Substitutions in a minibinder against an SprT-like domain

The target is an SprT-like domain-containing protein, possibly just one domain of it. The site takes in a histidine-bearing helix, the neighboring strands and loops, and an arginine-rich helical stretch near the C-terminus.

Target sequence: MRDDKWLLARLDHLWSNHFSDVAQINPVFIRFGRYARLRFGSIRLDRKTKKTYIIISGMFKDGRFPQEIVDHTIAHELCHYAHGFSSPHKRLHKFPHEGGVIRRELEDRGLIHLYKAYREWIRGYRKELREYYRVGRYLHKR

The starting binder has 83 residues: SVEEIYDSLLIEVIDVLGDDLPEFGVGDDDDPFPNLDPNPDPDDPEDFKRFLRRFLRQLIDDSQGNPERRERLRRILRELEAQ

The two are predicted to dock like this:
């Protein structure tokens, strides 16, 4: 099982190798959160403490999920940080996900392989989700 | 049951998104909606409805520039609110 120490190492790796121009100008923390099937990651700024928190779904503690998918999720949140969302950096876009800005940021930073890996993986995962909600939830209700 | 309806609506959302199943990262300080656990409680249909409403609203907002996706998502949201 992956732990928060492993997750922090992934964040440090991605930041230093692909986001080195993006200064960490406030405290940024990362941890695994609750098991979540539909939300892989989030970033928020605690306005009282001015700390940024990156939460990665506890589902990804399981090593059966490829490291590239976790890396993609972390990199996605770092794009938001770089764009000024949940971050003291200048806000660069009106909306966090407008017009493909995340995909372009990943591509420009040499991370298109993470995006491609995610796109291939998500097709199989979507099939698993459909089966879970059509069959598995019925069985649990009985 | 209402839970079966909510599950069917979520499946419709998954189908609308296809290979673009949502990239999470929403919930920063500029987002008016607080972060909610996206895993619905199977024993709490009110929690699932609140989750699905929030999820749909985020997806609709993120679909600017894709009017067909926005309209499909708005139809699903309208169906949810009718429950």
């Amino acid at each position: 099982m992956r732990d928060d120490k492993w997750l922090l190492a992934r964040l440090d790796h991605l930041w230093s190798n692909h986001f080195s121009d993006v200064a960490q100008i406030n405290p940024v923390f990362i941890r695994f959160g609750r098991y979540a099937r539909l939300r892989f990651g989030s970033i928020r700024l605690d306005r009282k403490t001015k700390k940024t928190y990156i939460i990665i779904s506890g589902m990804f503690k399981d090593g059966r999920f490829p490291q590239e998918i976790v890396d993609h999720t972390i990199a996605h949140e770092l794009c938001h940080y770089a764009h000024g969302f949940s971050s003291p950096h200048k806000r660069l876009h009106k909306f966090p996900h407008e017009g493909g800005v995340i995909r372009r940021e990943l591509e420009d930073r040499g991370l298109i392989h993470l995006y491609k890996a995610y796109r291939e993986w998500i097709r199989g995962y979507r099939k698993e989700l459909r089966e879970y909600y059509r069959v598995g939830r019925y069985l649990h209700k009985r | 049951s209402v839970e079966e309806i909510y599950d069917s609506l979520l499946i419709e959302v998954i189908d609308v998104l296809g290979d673009d199943l949502p990239e999470f990262g929403v919930g920063d300080d500029d987002d008016p909606f607080p972060n909610l656990d996206p895993n619905p409680d199977p024993d709490d249909p009110e929690d699932f409805k609140r989750f699905l409403r929030r999820f749909l609203r985020q997806l609709i907002d993120d679909s600017q520039g894709n009017p067909e996706r926005r309209e499909r998502l708005r139809r699903i949201l309208r169906e949810l609110e009718a429950q």

Its first helix lies against target R126, L129, R130, Y133 and R137, a long loop runs past target H76, R39 and R47, and its second helix rests on target L38. All structures and effects described here come from computation, and none has been checked at the bench. Each step alters the parent, meaning the best design so far, and substitutions are always in the binder.

1. D19S is predicted to be harmless, but no improvement. The loop aspartate only grazes the target, whereas serine sits against target Y118 and R119 and hydrogen bonds to both, using its backbone for Y118. These added contacts bring no clear benefit, and the starting design remains the parent.

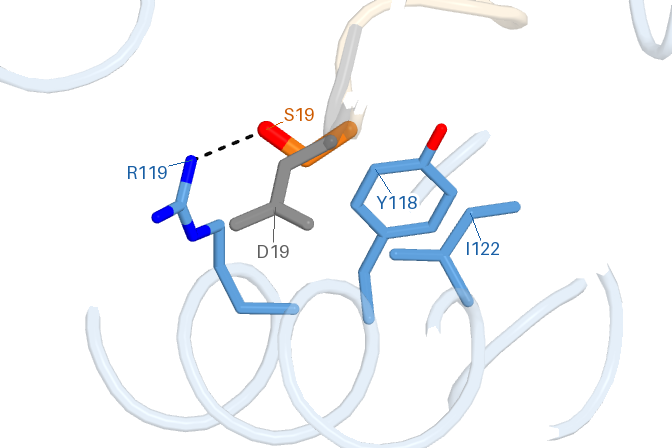
D19S near target Y118, R119 and I122, with the old binder overlaid on the new pose, the old side chain gray, the new one orange and target residues blue. Only one of the repeated predictions is pictured each time, with dashes for its possible hydrogen bonds; the description keeps to bonds found in a majority of the models.

2. With E3L+F33S+N35D, predicted affinity increases, and all three are carried forward. In the binder loop, N35 only brushes target R39, while D35 forms salt bridges with target R31 and R34 and hydrogen bonds to the R34 backbone. Binder positions 3 and 33 make little or no contact either way. Placing a carboxylate beside these arginines is the likeliest source of the gain, though it is not tested alone.

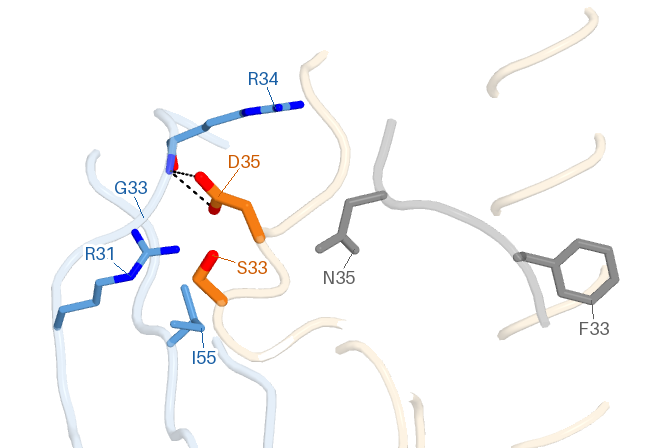
N35D and F33S with target R31, G33, R34 and I55, the old binder overlaid on the new pose.

3. L3E+P40M+G65R is computed to be unfavorable. The restored binder E3 meets target Y138, and R65 pairs with target E98, while M40 finds no stable partner. Elsewhere, the backbone bond from binder F24 to target G41 gives way to one from G25 to target I43, and binder D35 stops packing against target R34. The loop's rearrangement may outweigh the new contacts.

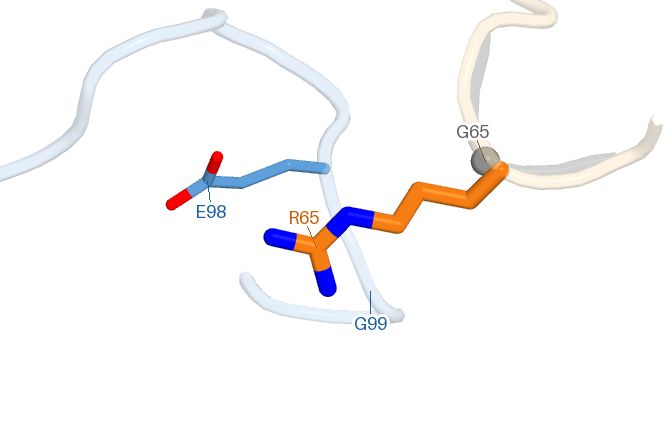
G65R beside target E98 and G99.

4. E23A+P34V+L36M leaves predicted affinity about level, so the parent stays. Binder position 23 gives up a hydrogen bond to target H76, but escapes the like charge of target E77 and gains a backbone bond to target L38. Valine contacts target R44 as proline does, and methionine loses the leucine's packing against target A36, R39, I55 and S57. Gains and losses may cancel.

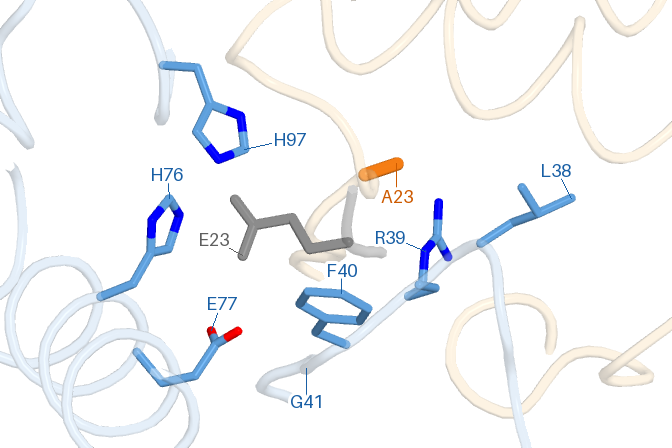
E23A among target L38, G41, H76, E77 and H97.

5. Predicted affinity falls sharply with D19I+G25F+D35Y. The variant cannot be placed reliably, so its contacts are unknown. In the parent, D19 now forms salt bridges with target R119 and R126, and D35 with target R31 and R34. Removing these acids from such a basic surface is a plausible cause, as is a bulky ring in place of the loop glycine.

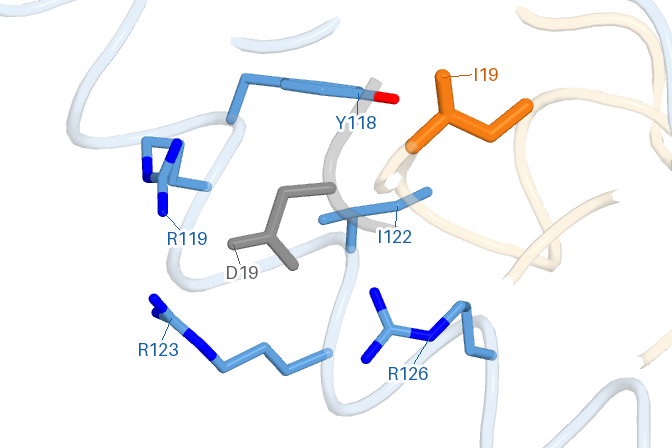
D19I near target Y118, R119, I122 and R126, the variant overlaid on the parent's pose.

6. D19L+L21F+P42Q is predicted to be very harmful. Again there is no trustworthy binding geometry. Leucine cannot supply the charge of binder D19, and phenylalanine may not fit where binder L21 lies against target F40. The loop also loses P42, whose backbone bonds to target R137, so the blame cannot be assigned.

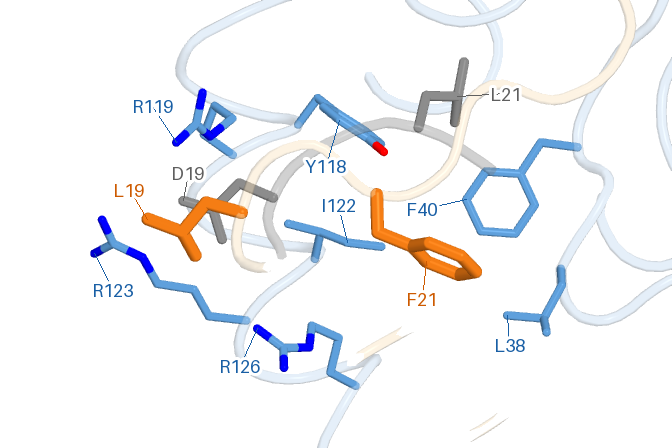
D19L and L21F with target F40, Y118, R119 and R126.

7. For D35E+L36V+F48D, predicted affinity decreases, and the pose is uncertain. Glutamate keeps the charge that suits target R31 and R34 but changes its reach, and valine may be too short for the leucine's patch around target I55. Binder F48, on the second helix, has only marginal target contact, though an acid there could disturb the binder's own packing.

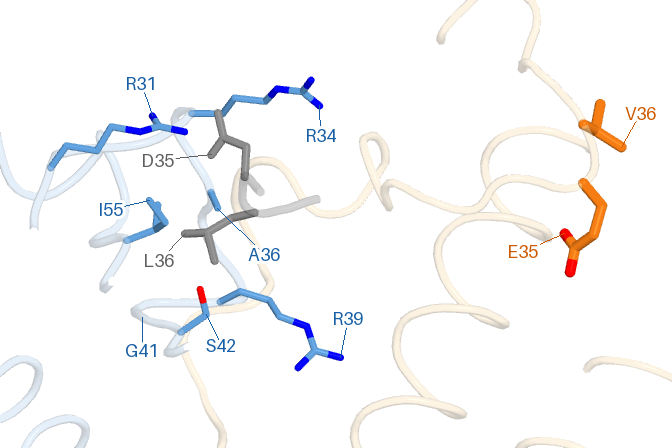
L36V and D35E near target R31, R34, A36 and I55, the variant overlaid on the parent's pose.

8. L10F is computed to be unfavorable. On the binder's first helix, either side chain rests against target L38 and Y133. The losses appear farther along, where binder D19 lets go of target Y118, I122 and R126. Perhaps the larger ring displaces the helix enough to loosen the loop that follows it.

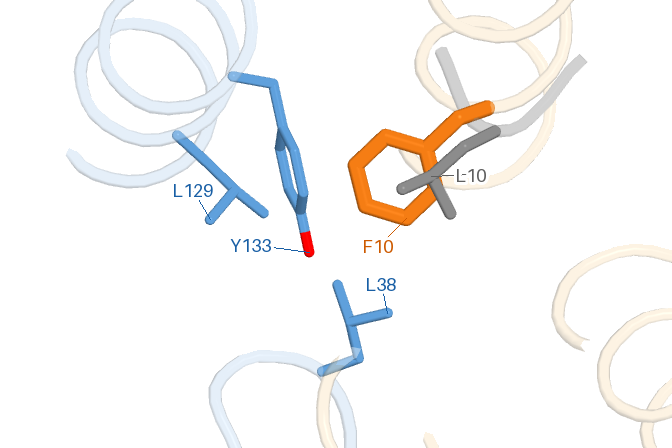
L10F beside target L38, L129 and Y133.

9. D29M makes no appreciable difference to predicted affinity and is not kept. Both residues lie against target R44 and pair with the backbone of target L45. That main-chain bond needs no particular side chain, which may explain the tolerance, even though binder L21 and E23 lose some contacts.

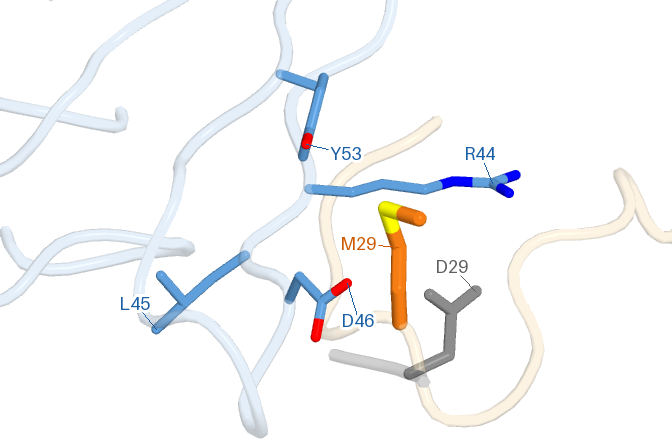
D29M with target R44, L45, D46 and Y53.

10. With F24Q, predicted affinity rises sharply, giving a new parent. Glutamine keeps this loop position's packing against target R39 and its backbone bond to target G41, and adds a hydrogen bond to R39. An amide can accept a bond from arginine, so it probably suits this polar spot better than a phenyl ring. Next door, binder E23 gains a hydrogen bond to target H80, which may also help, although binder D19 and L21 lose their backbone bonds to target Y118.

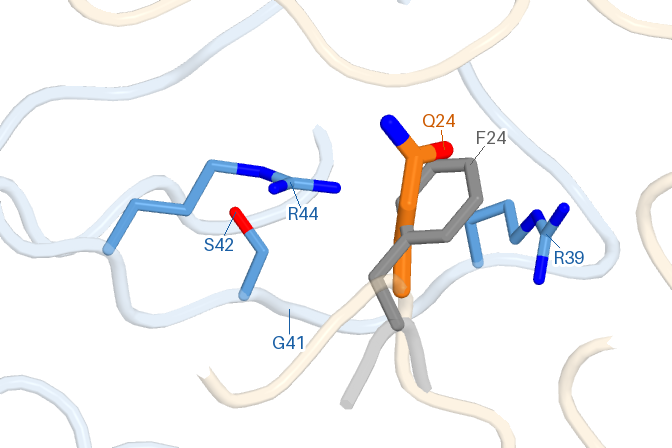
F24Q beside target R39, G41, S42 and R44.

11. D7E+D28M+D30W is computed to be strongly unfavorable. On the first helix, E7 preserves the salt bridge to target R137. In the loop, M28 loses the aspartate's salt bridge to target R47, and W30 leans on target R39, the partner of binder Q24. The loop substitutions look the more likely culprits, but neither is isolated.

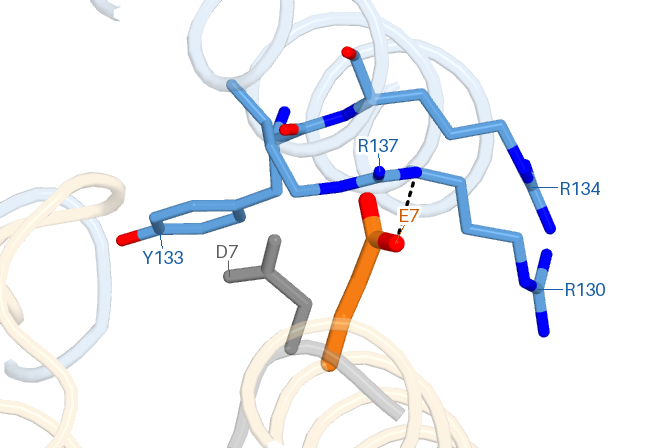
D7E with target R130, Y133, R134 and R137.

12. P42I causes a large fall in predicted affinity. Proline packs against target R137, whereas isoleucine makes a backbone hydrogen bond to it. Further back in the loop, binder L36 and P38 lose contacts with target R34. This suggests that the rigid proline helps hold the loop in shape.

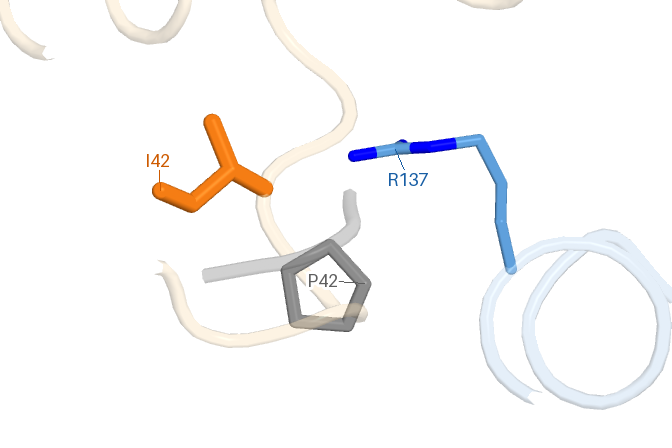
P42I next to target R137.

13. D7Y+I11Q+D43T is predicted to be helpful, and the variant becomes the parent. Binder Y7 trades the salt bridge with target R137 for packing along target Y133, R134 and V135. Q11 lies on target R130 much as isoleucine does, and loop position 43 switches from target H140 to Y138. Broader packing against the target's C-terminal stretch may explain the gain, with no single substitution able to claim it.

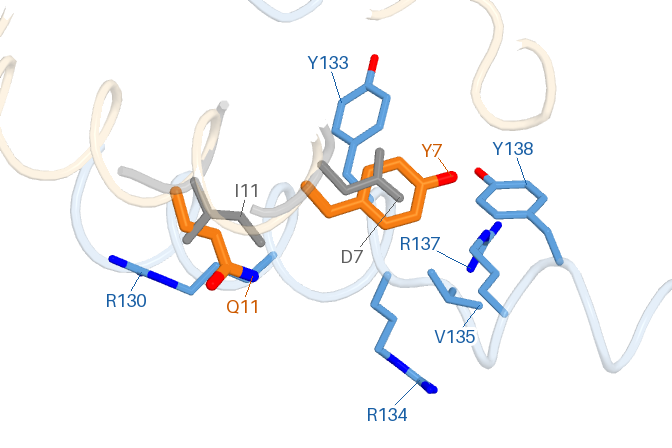
D7Y and I11Q against target R130, Y133, R134 and V135.

14. Predicted affinity decreases steeply with E23D+D37W+P40V. The pose shifts, and the shorter D23 loses the hydrogen bonds to target H76, H80 and H97. W37 forfeits a salt bridge to target R39, and V40 leaves target Y133. Since alanine at binder position 23 is tolerated in step 4, albeit in an earlier parent, the histidine contacts may not be the whole explanation.

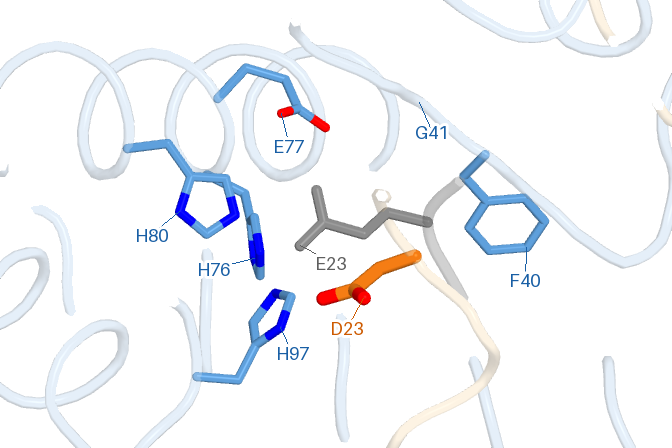
E23D among target H76, E77, H80 and H97.

15. P38D+D62Q+G65Y is predicted to be very harmful. The binder loop loses the proline's contact with target R34, and the second helix loses the aspartate's contact with target H97. Binder Y65 does reach target F95 and E98, but L10 and I14 come away from target L38 and L129, suggesting a disturbance that spreads to the first helix.

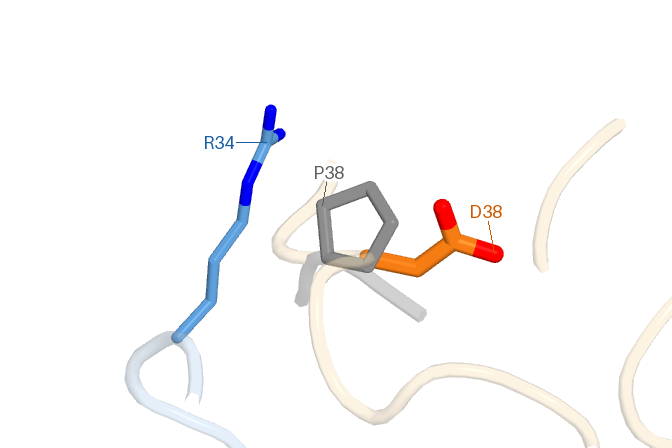
P38D near target R34.

16. E4Q+D28E+D29E is computed to be roughly neutral, and the parent is retained. Binder Q4 keeps the contact with target V135. The longer loop acids form salt bridges, E28 with target R47 and E29 with target R44, and E29 adds backbone bonds to target L45 and R47. The contacts do not explain why so little changes.

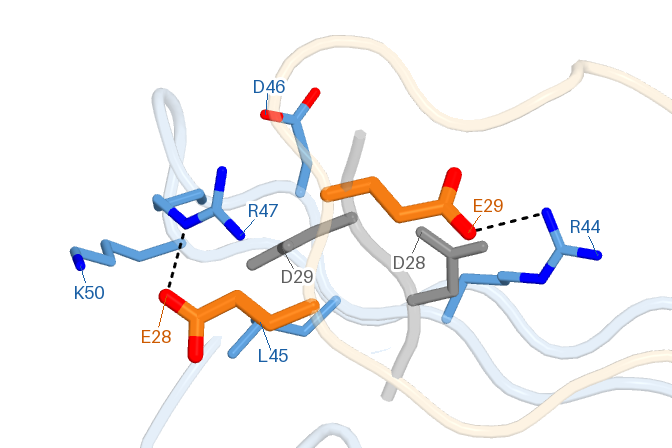
D28E and D29E along target R44, L45, D46 and R47.

17. With S1Q+P22I+D35L, predicted affinity falls a long way. Binder P22 sits on target L38 and F40 and pairs with the F40 backbone, but in the shifted pose isoleucine lies against target H76 and Y118. L35 loses the aspartate's hold on target R31 and R34. Either loop substitution could account for the result, while position 1 has little contact to lose.

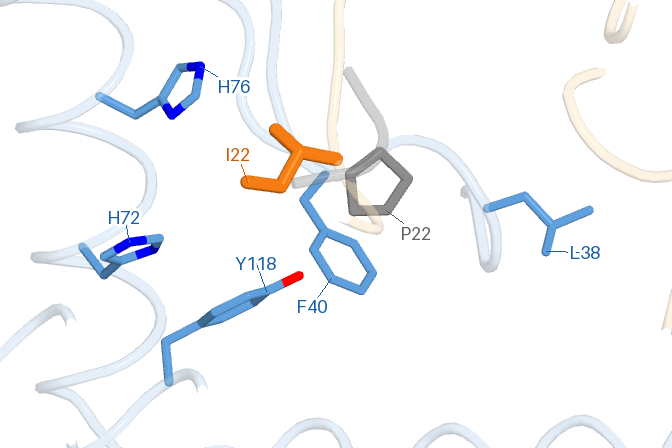
P22I with target L38, F40, H76 and Y118.

18. D19P+L36Y+L59Y is computed to be highly unfavorable. Proline removes the salt bridges to target R119 and R126. Binder Y36 keeps its backbone bond to target R34 but loses the packing around target A36, I55 and S57, and Y59 makes no lasting contact. Methionine at binder position 36 loses similar packing in step 4 with no net cost, so the missing charge or the tyrosine's bulk may matter more.

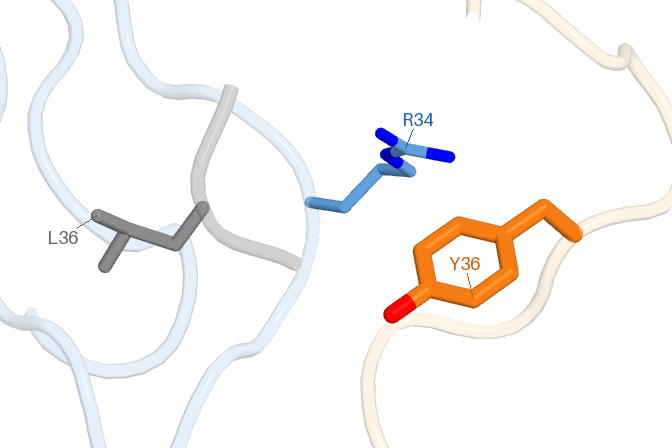
L36Y near target R34, the old binder overlaid on the new pose.

19. P22V+D30Y+R54Y brings a large decrease in predicted affinity. Like isoleucine, V22 leaves target L38 and F40, here for target H72 and Y118. Y30 loses the salt bridge to target R47, and binder position 54 stays peripheral. The repeated displacement suggests that proline sets the loop's path, although it is never replaced alone.

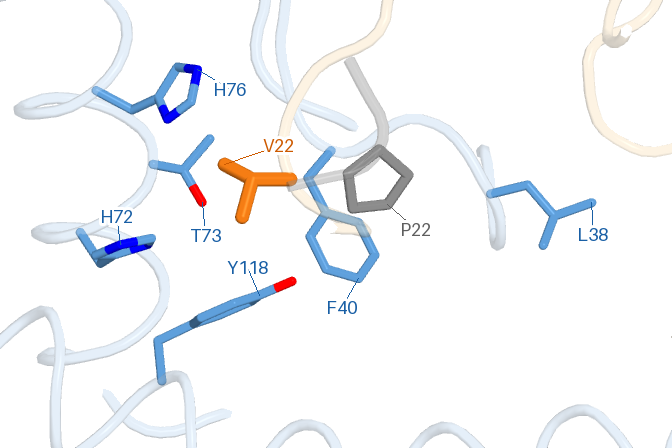
P22V with target L38, F40, H72 and Y118.

The best design is the one from step 13, carrying E3L+D7Y+I11Q+F24Q+F33S+N35D+D43T. Its predicted affinity is far above that of the start, and its interface is modelled with confidence.

Final sequence: SVLEIYYSLLQEVIDVLGDDLPEQGVGDDDDPSPDLDPNPDPTDPEDFKRFLRRFLRQLIDDSQGNPERRERLRRILRELEAQ

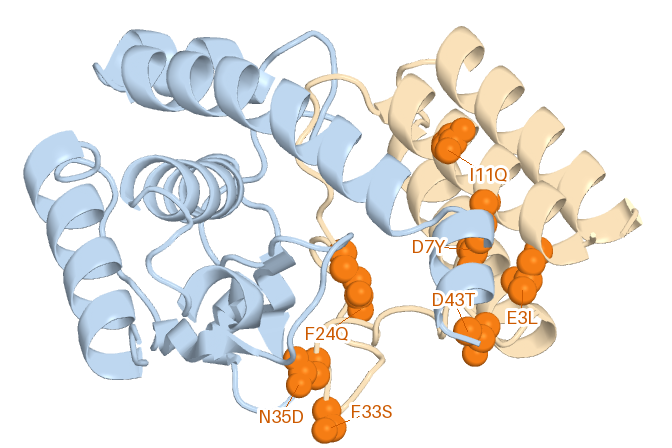
The final complex, with the target pale blue, the binder pale orange and the side chains that differ from the start as orange spheres.

Against this target, the predictions favor a loop that pairs with the backbone of target F40 and G41 and offers target R39 a hydrogen bond acceptor, with binder Q24 the clearest individual gain. They also favor aspartates at binder positions 19 and 35, facing target R119 and R126 and the region around target R31, although that evidence comes from combined substitutions. On the binder's first helix, leucine is preferred to phenylalanine at 10, and tyrosine at 7 belongs to a favorable set that packs along target Y133 to Y138.

The predictions argue for keeping binder P42 and, less directly, P22, P38 and P40, with leucines at 21 and 36 for nonpolar packing. Binder position 29 is tolerant, and extra salt bridges there and at 28 bring no computed benefit. The variants to avoid are those that replace these prolines or exchange arginine-paired loop acids for hydrophobic side chains.